The target is a DUF38 domain-containing protein from Caenorhabditis remanei.

Target sequence: MNITHFSKITMEVETISSEDVLYLKDHLLLLTTFQSFIIDFKNTTIDYETLNGLIGPPHRIFRDDDRIWFFQMEVNHQFLEVSLKRGCLRFDLKYYIRQYR

Starting nanobody, numbered sequentially along the chain: QVQLQESGGGLVQAGGSLRLSCAASGNTSYTVLTGWYRQAPGKEREFVAGIFPKGFTGYADSVKGRFTISRDNAKNTVYLQMNSLKPEDTAVYYCAVIRQPSPTSRETETYWGQGTQVTVSS

A model of the two together, with the target as the first chain:
């Protein structure tokens, strides 16, 4: 009835902390009608040990220190991909489609 | 439980400005997002701008730099300042409030306003 699509939403924040990442993760999971949120930040106080304690260790760490987490969603066979790069935090709602053969 | 009243829509020439208001009443506790969506004829409703309780603001790419969302907590009102309007901004604009689960409600709830028409002509 109300099909609401987000294709891409960009936010800008001055400073992002480990607790802010958790806050965004929890609140974005309550939204059911978005594809991606991109947060550009100027400064960060993220402590990776603290962040890992809050949301778990990253599932992938790349050579340039980019980090990716995957969180299973309970609805619509979706998962939340969280990626952290220098100056940019992304939340992407991904949809998996089972292919049976 | 939440009532939303939009105002400020109308007809404006390209390059002009409008300011939309959304006054919320009722139980706005546990709000996780207050924002604006729009729907152009023949298109699906799309996110325009939103504000979280911590003051984070987000914008669709098509409006970033031209639109500004703000909040007056004393009036329980959210504003959308729309500058440098283009004909492609023509749509019905809807205010929305999304509430997270609370002690009195076990589900996320979304409340919509009735919408206000914005028409941008050249």
């Amino acid at each position: 009835m109300n099909i609401t699509h987000f294709s891409k939403i960009t936010m800008e924040v001055e400073t992002i902390s480990s607790e802010d990442v958790l806050y965004l993760k929890d609140h974005l999971l309550l939204l059911t009608t978005f594809q991606s949120f991109i947060i550009d930040f100027k400064n960060t106080t993220i402590d990776y040990e603290t962040l890992n304690g809050l949301i778990g260790p990253p599932h992938r760490i790349f050579r340039d220190d980019d980090r990716i987490w995957f969180f299973q969603m309970e609805v619509n066979h979706q998962f939340l991909e969280v990626s952290l790069k220098r100056g940019c935090l992304r939340f992407d709602l991904k949809y998996y489609i089972r292919q049976y053969r | 439980q939440v009532q939303l009243q939009e105002s400020g829509g109308g007809l404006v020439q390209a390059g002009g400005s409008l300011r939309l208001s959304c006054a919320a009443s009722g139980n706005t506790s546990y709000t996780v997002l207050t924002g604006w969506y729009r729907q152009a004829p023949g298109k699906e409703r799309e996110f325009v701008a939103g504000i979280f309780p911590k003051g984070f603001t987000g914008y669709a790419d098509s409006v970033k730099g031209r639109f500004t969302i703000s909040r007056d907590n004393a009036k329980n009102t959210v504003y959308l300042q729309m500058n440098s309007l283009k004909p492609e901004d023509t749509a019905v604009y809807y205010c929305a409030v999304i509430r997270q689960p609370s002690p009195t409600s076990r589900e996320t709830e979304t409340y919509w306003g009735q919408g206000t028409q914005v028409t941008v002509s050249s």

Every structure and outcome here comes from a computed prediction, and none from a laboratory measurement.

## Gln at 58

What happens on changing the nanobody's glycine 58 to glutamine, in CDR2? The variant is a poorer predicted binder than the starting design. Neither can be placed reliably on the target, so contacts offer no explanation. The starting sequence remains the working design.

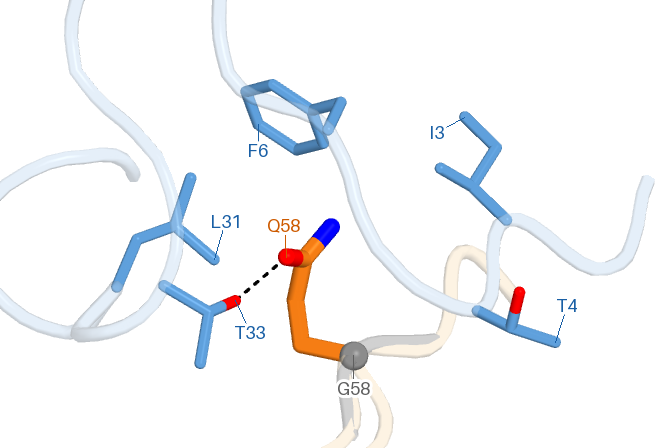
Glycine 58 to glutamine, with the old binder overlaid on the new pose, shows the old side chain in gray, the new in orange and target residues including Ile3, Phe6 and Leu31 in blue. The close-ups each come from a single predicted structure, whose polar contacts are dashed; the text counts only contacts that most of the models share.

## Tyr at 100

How about glutamine 100 to tyrosine, in CDR3? This edit is expected to reduce affinity. The binding position is uncertain both before and after, leaving the cause open, and Gln100 stays.

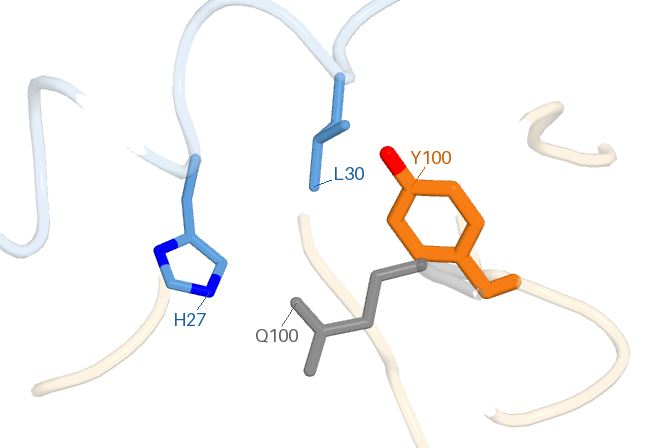
Glutamine 100 to tyrosine is shown with target His27 and Leu30.

## Val at 108

What does threonine 108 to valine do, further along CDR3? It makes a much better predicted binder and becomes the working design. The nanobody now has a credible binding position, with Val108 against Leu30 on a target helix. Valine is shaped like threonine but has a methyl in place of the hydroxyl, which probably suits this greasy neighbor.

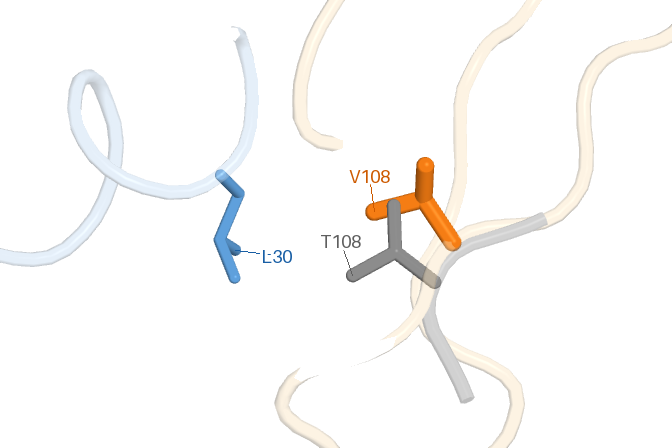
Threonine 108 to valine is shown with target Leu30.

## Phe at 108

And valine 108 to phenylalanine? Affinity is expected to fall sharply. Valine nestles against target Leu30, whereas the phenylalanine variant has no dependable placement. Both are hydrophobic, so the site may need a compact side chain as well as a nonpolar one. Val108 is kept.

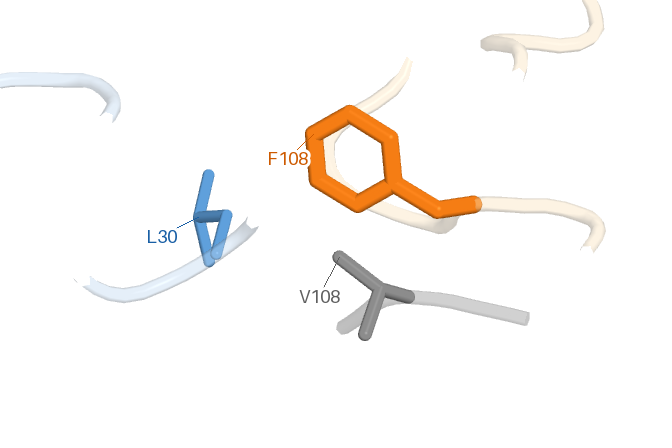
Valine 108 to phenylalanine is shown beside target Leu30.

## Arg at 100

What comes of glutamine 100 to arginine? The result is a better predicted binder, and the edit joins the working design. Both side chains lie against target Leu30, so the visible differences are elsewhere. The nanobody's Val32 now reaches Leu30, its Phe52 meets His27, and its Lys54 gains a backbone hydrogen bond to Tyr23, while its Pro53 eases away from Tyr23. Arginine may help the loops settle along the helix.

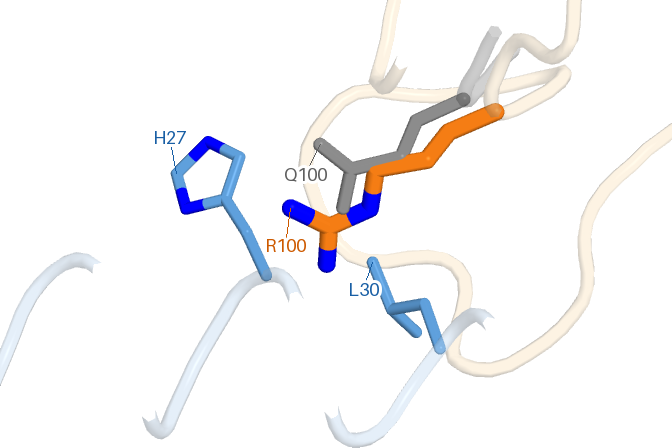
Glutamine 100 to arginine is shown with target His27 and Leu30.

## Gly at 33

How does leucine 33 to glycine fare, in CDR1? It is expected to reduce affinity greatly. Leucine rests on Phe34 in a target loop, while glycine makes no lasting contact, and the nanobody's framework residue Phe47 loses Phe34 too. Removing the side chain seems to undo a small hydrophobic cluster, so the edit is dropped.

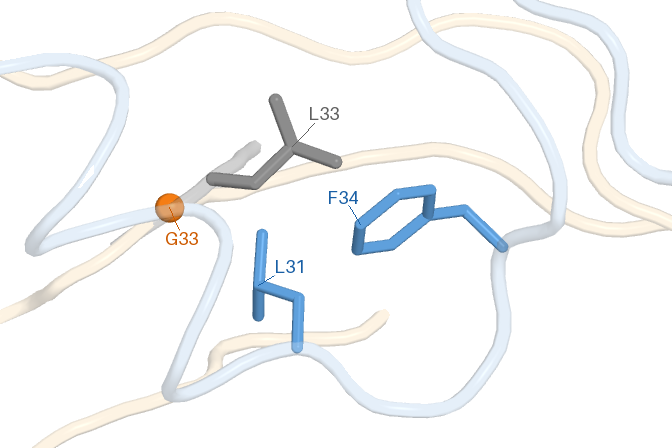
Leucine 33 to glycine is shown with target Leu31 and Phe34.

## Lys at 32

What about its neighbor, with valine 32 to lysine? This is a far poorer predicted binder. Valine touches target His27, Leu30 and Leu31, and lysine keeps only the first two. A new backbone hydrogen bond between the nanobody's Asp61 and target Lys8 does not compensate. A charged tip is probably unwelcome among these leucines, and Val32 stays.

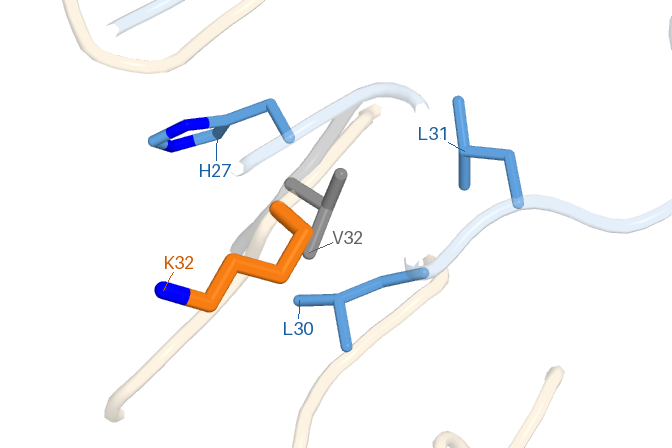
Valine 32 to lysine is shown with target His27, Leu30 and Leu31.

## Lys at 100

What follows from arginine 100 to lysine? Predicted affinity is essentially unchanged. Lysine lies along target Leu30 as arginine does, suggesting that either long, positively charged side chain can serve. The working design retains Arg100.

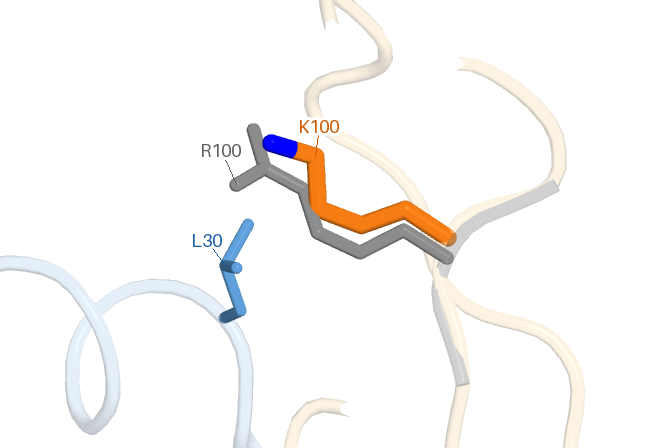
Arginine 100 to lysine is shown with target Leu30.

## Tyr at 54

Back in CDR2, what is the effect of lysine 54 to tyrosine? A large drop in affinity is expected. Lysine forms a salt bridge with target Asp20, lies against Tyr23 and shares a backbone hydrogen bond with it. With tyrosine, the nanobody's placement becomes uncertain. Losing the charge pair is a plausible cause, though the ring's bulk may also matter. Lys54 remains.

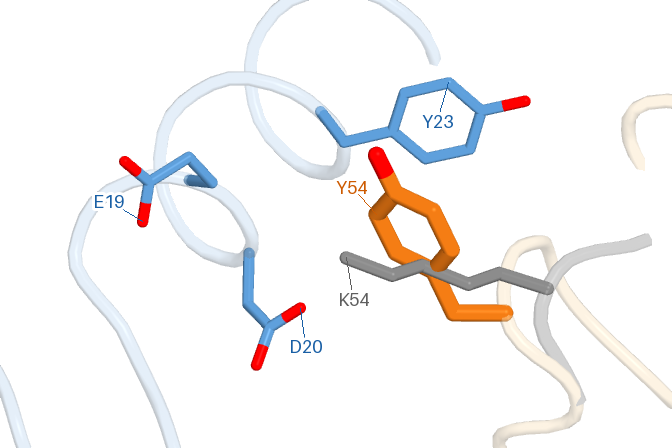
Lysine 54 to tyrosine is shown with target Glu19, Asp20 and Tyr23.

## Met at 100

How does arginine 100 to methionine turn out? The variant is a much poorer predicted binder and is set aside. Methionine keeps the contact with target Leu30 and adds His27. However, the contacts that the nanobody's Val32, Phe52 and Lys54 gained with arginine disappear, and its Pro53 returns to Tyr23. Since lysine works here and methionine does not, positive charge may matter more than length, although no salt bridge is seen.

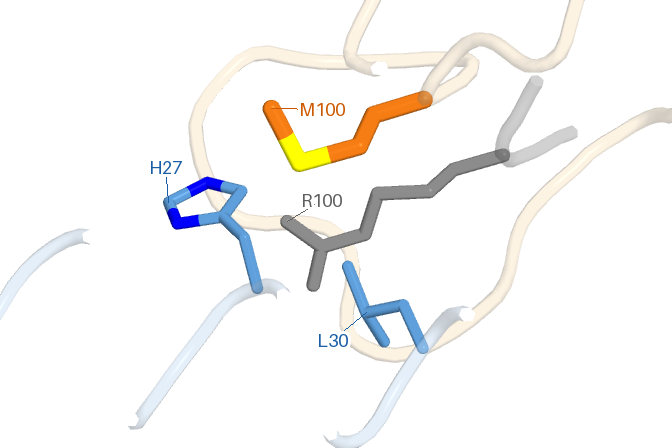
Arginine 100 to methionine is shown with target His27 and Leu30.

## Tyr at 53

What happens with proline 53 to tyrosine, in CDR2? The edit is expected to reduce affinity. Proline only grazes target Tyr23, whereas tyrosine contacts Asp20, Tyr23 and Leu24 and hydrogen bonds to Asp20, including its backbone. The nanobody's Arg100 also gains a hydrogen bond to His27.

Yet its Val32 loses Leu30, Phe52 loses His27 and Arg45 loses Met1. Local gains may come at the cost of the wider fit, or proline may be holding the loop in shape. Pro53 is kept.

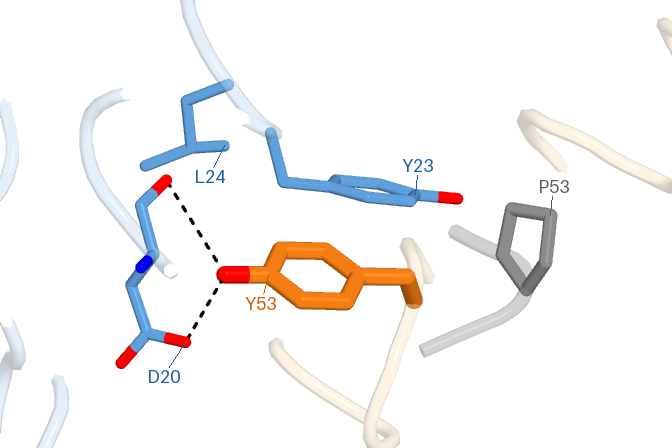
Proline 53 to tyrosine is shown with target Asp20, Tyr23 and Leu24.

## Met at 33

What about leucine 33 to methionine? This edit is expected to enhance affinity, and it enters the working design. Both residues sit against target Phe34, so the contacts alone do not explain the gain. Methionine's flexible, sulfur-containing chain may fit the aromatic ring more comfortably than branched leucine.

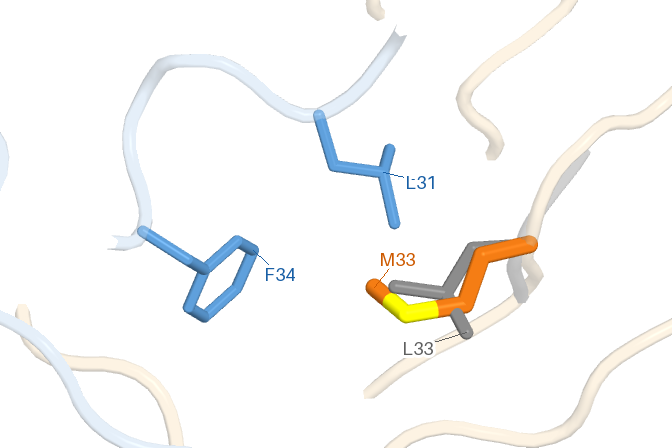
Leucine 33 to methionine is shown with target Leu31 and Phe34.

## Tyr at 109

What does glutamate 109 to tyrosine do in CDR3? It yields neither a better nor a poorer predicted binder. Neither side chain engages the target consistently, which may explain the tolerance. The nanobody's Met33 loses target Phe34 and its Lys64 loses a salt bridge to Asp40, with no clear net effect. Glu109 stays.

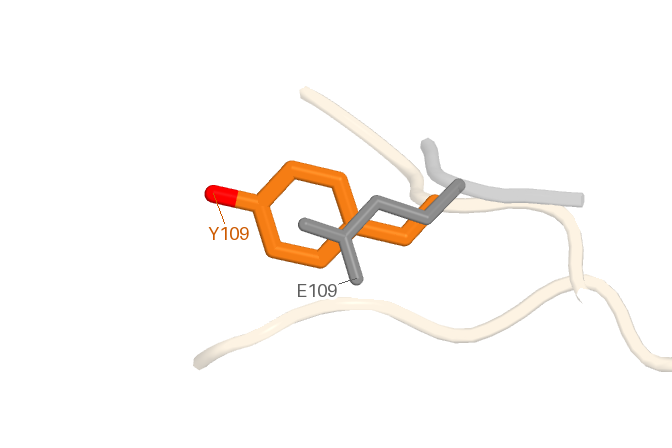
Glutamate 109 to tyrosine is shown, with no target residue near enough to draw.

## Gln at 52

How does phenylalanine 52 to glutamine fare, in CDR2? It gives a far poorer predicted binder. The ring contacts Met11 on a target strand, His27 and Leu28 on the helix, and Leu31 just beyond. With glutamine, no reliable binding position emerges. A smaller, polar side chain probably cannot fill this largely hydrophobic site, so Phe52 remains.

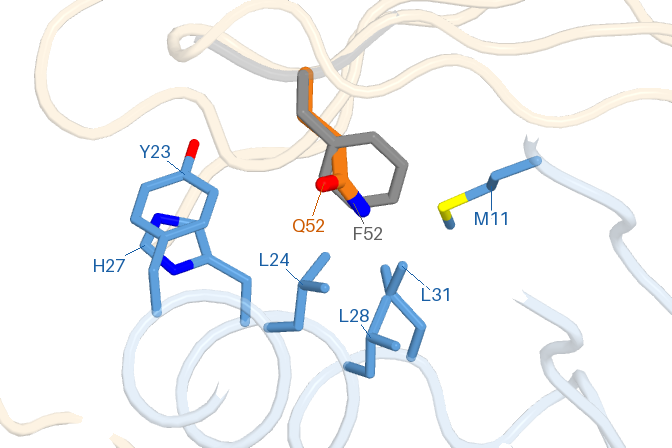
Phenylalanine 52 to glutamine, with the variant overlaid on the earlier design's pose, is shown with target residues including Met11, His27, Leu28 and Leu31.

## Gly at 100

What comes of arginine 100 to glycine? Affinity is expected to decrease, and Arg100 is kept. Glycine merely brushes target Leu30, though the nanobody's Pro101 now reaches it. The nanobody's Met33 shifts from Phe34 to Leu31, and its Arg106 loses a salt bridge and side-chain contact with Glu74. This again fits a preference for a long, positive side chain, but the contacts do not clearly show why methionine is the more costly replacement.

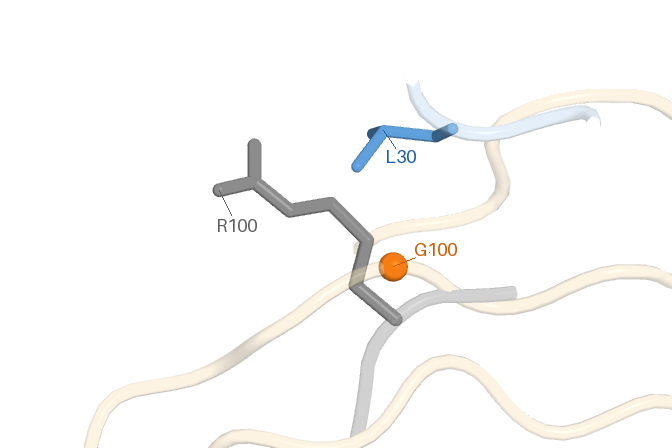
Arginine 100 to glycine is shown with target Leu30.

## Ala at 58

What is the effect of glycine 58 to alanine? The variant is a poorer predicted binder and is not adopted. Glycine skims Ile9, Thr10 and Met11 on the target strand, and alanine presses against Met11. Meanwhile the nanobody's Asp61 loses its hydrogen bond to Thr10, Lys64 loses contact with Thr10, and Met33 leaves Phe34. Even a methyl may hinder close approach to the strand, which would also fit the glutamine result.

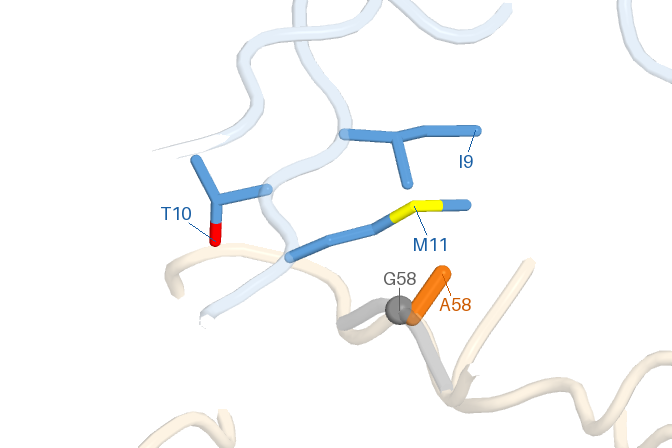
Glycine 58 to alanine is shown with target Ile9, Thr10 and Met11.

## What this target wants

The best design carries threonine 108 to valine, glutamine 100 to arginine and leucine 33 to methionine. It is a much better predicted binder than the start, with moderate confidence in its modelled interface.

Final sequence: QVQLQESGGGLVQAGGSLRLSCAASGNTSYTVMTGWYRQAPGKEREFVAGIFPKGFTGYADSVKGRFTISRDNAKNTVYLQMNSLKPEDTAVYYCAVIRRPSPTSREVETYWGQGTQVTVSS

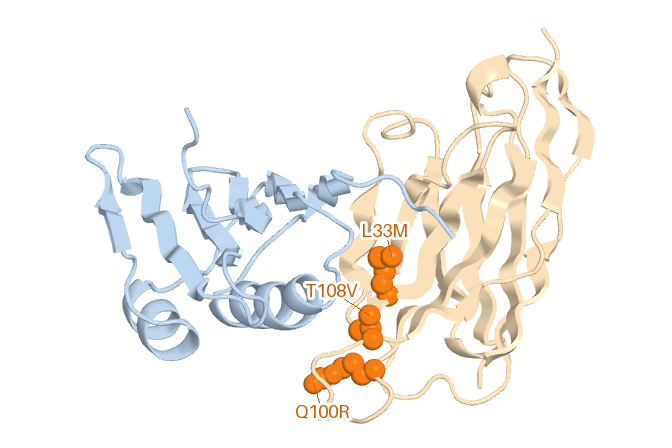
The final complex shows the target in pale blue, the nanobody in pale orange and the side chains that differ from the start as orange spheres.

The predictions favor hydrophobic coverage of the target's Leu28, Leu30, Leu31 and Phe34. On the nanobody, that means an aromatic Phe52, compact valines at 32 and 108, and methionine ahead of leucine at 33. They also favor positive charge in two places: Lys54 opposite target Asp20, and arginine or lysine at 100, beside target Leu30.

Other modelled contacts go untested by edits. The nanobody's Phe56 lies against the helix and Phe47 against Ile9 and Phe34. Its Tyr59 makes a backbone hydrogen bond with Thr10, and Arg45 does so with Asn2 and Thr4. Salt bridges link its Asp61 to Lys8, Lys64 to Glu12 and Asp40, and Arg106 to Glu74.

The predictions argue against polar or charged replacements at nanobody positions 32 and 52, glycine at 33, uncharged residues at 100, and aromatic rings at 53, 54 and 108. They favor leaving Gly58 without a side chain, close to the target strand. Extra contact at one position is worth little if the surrounding loops lose theirs.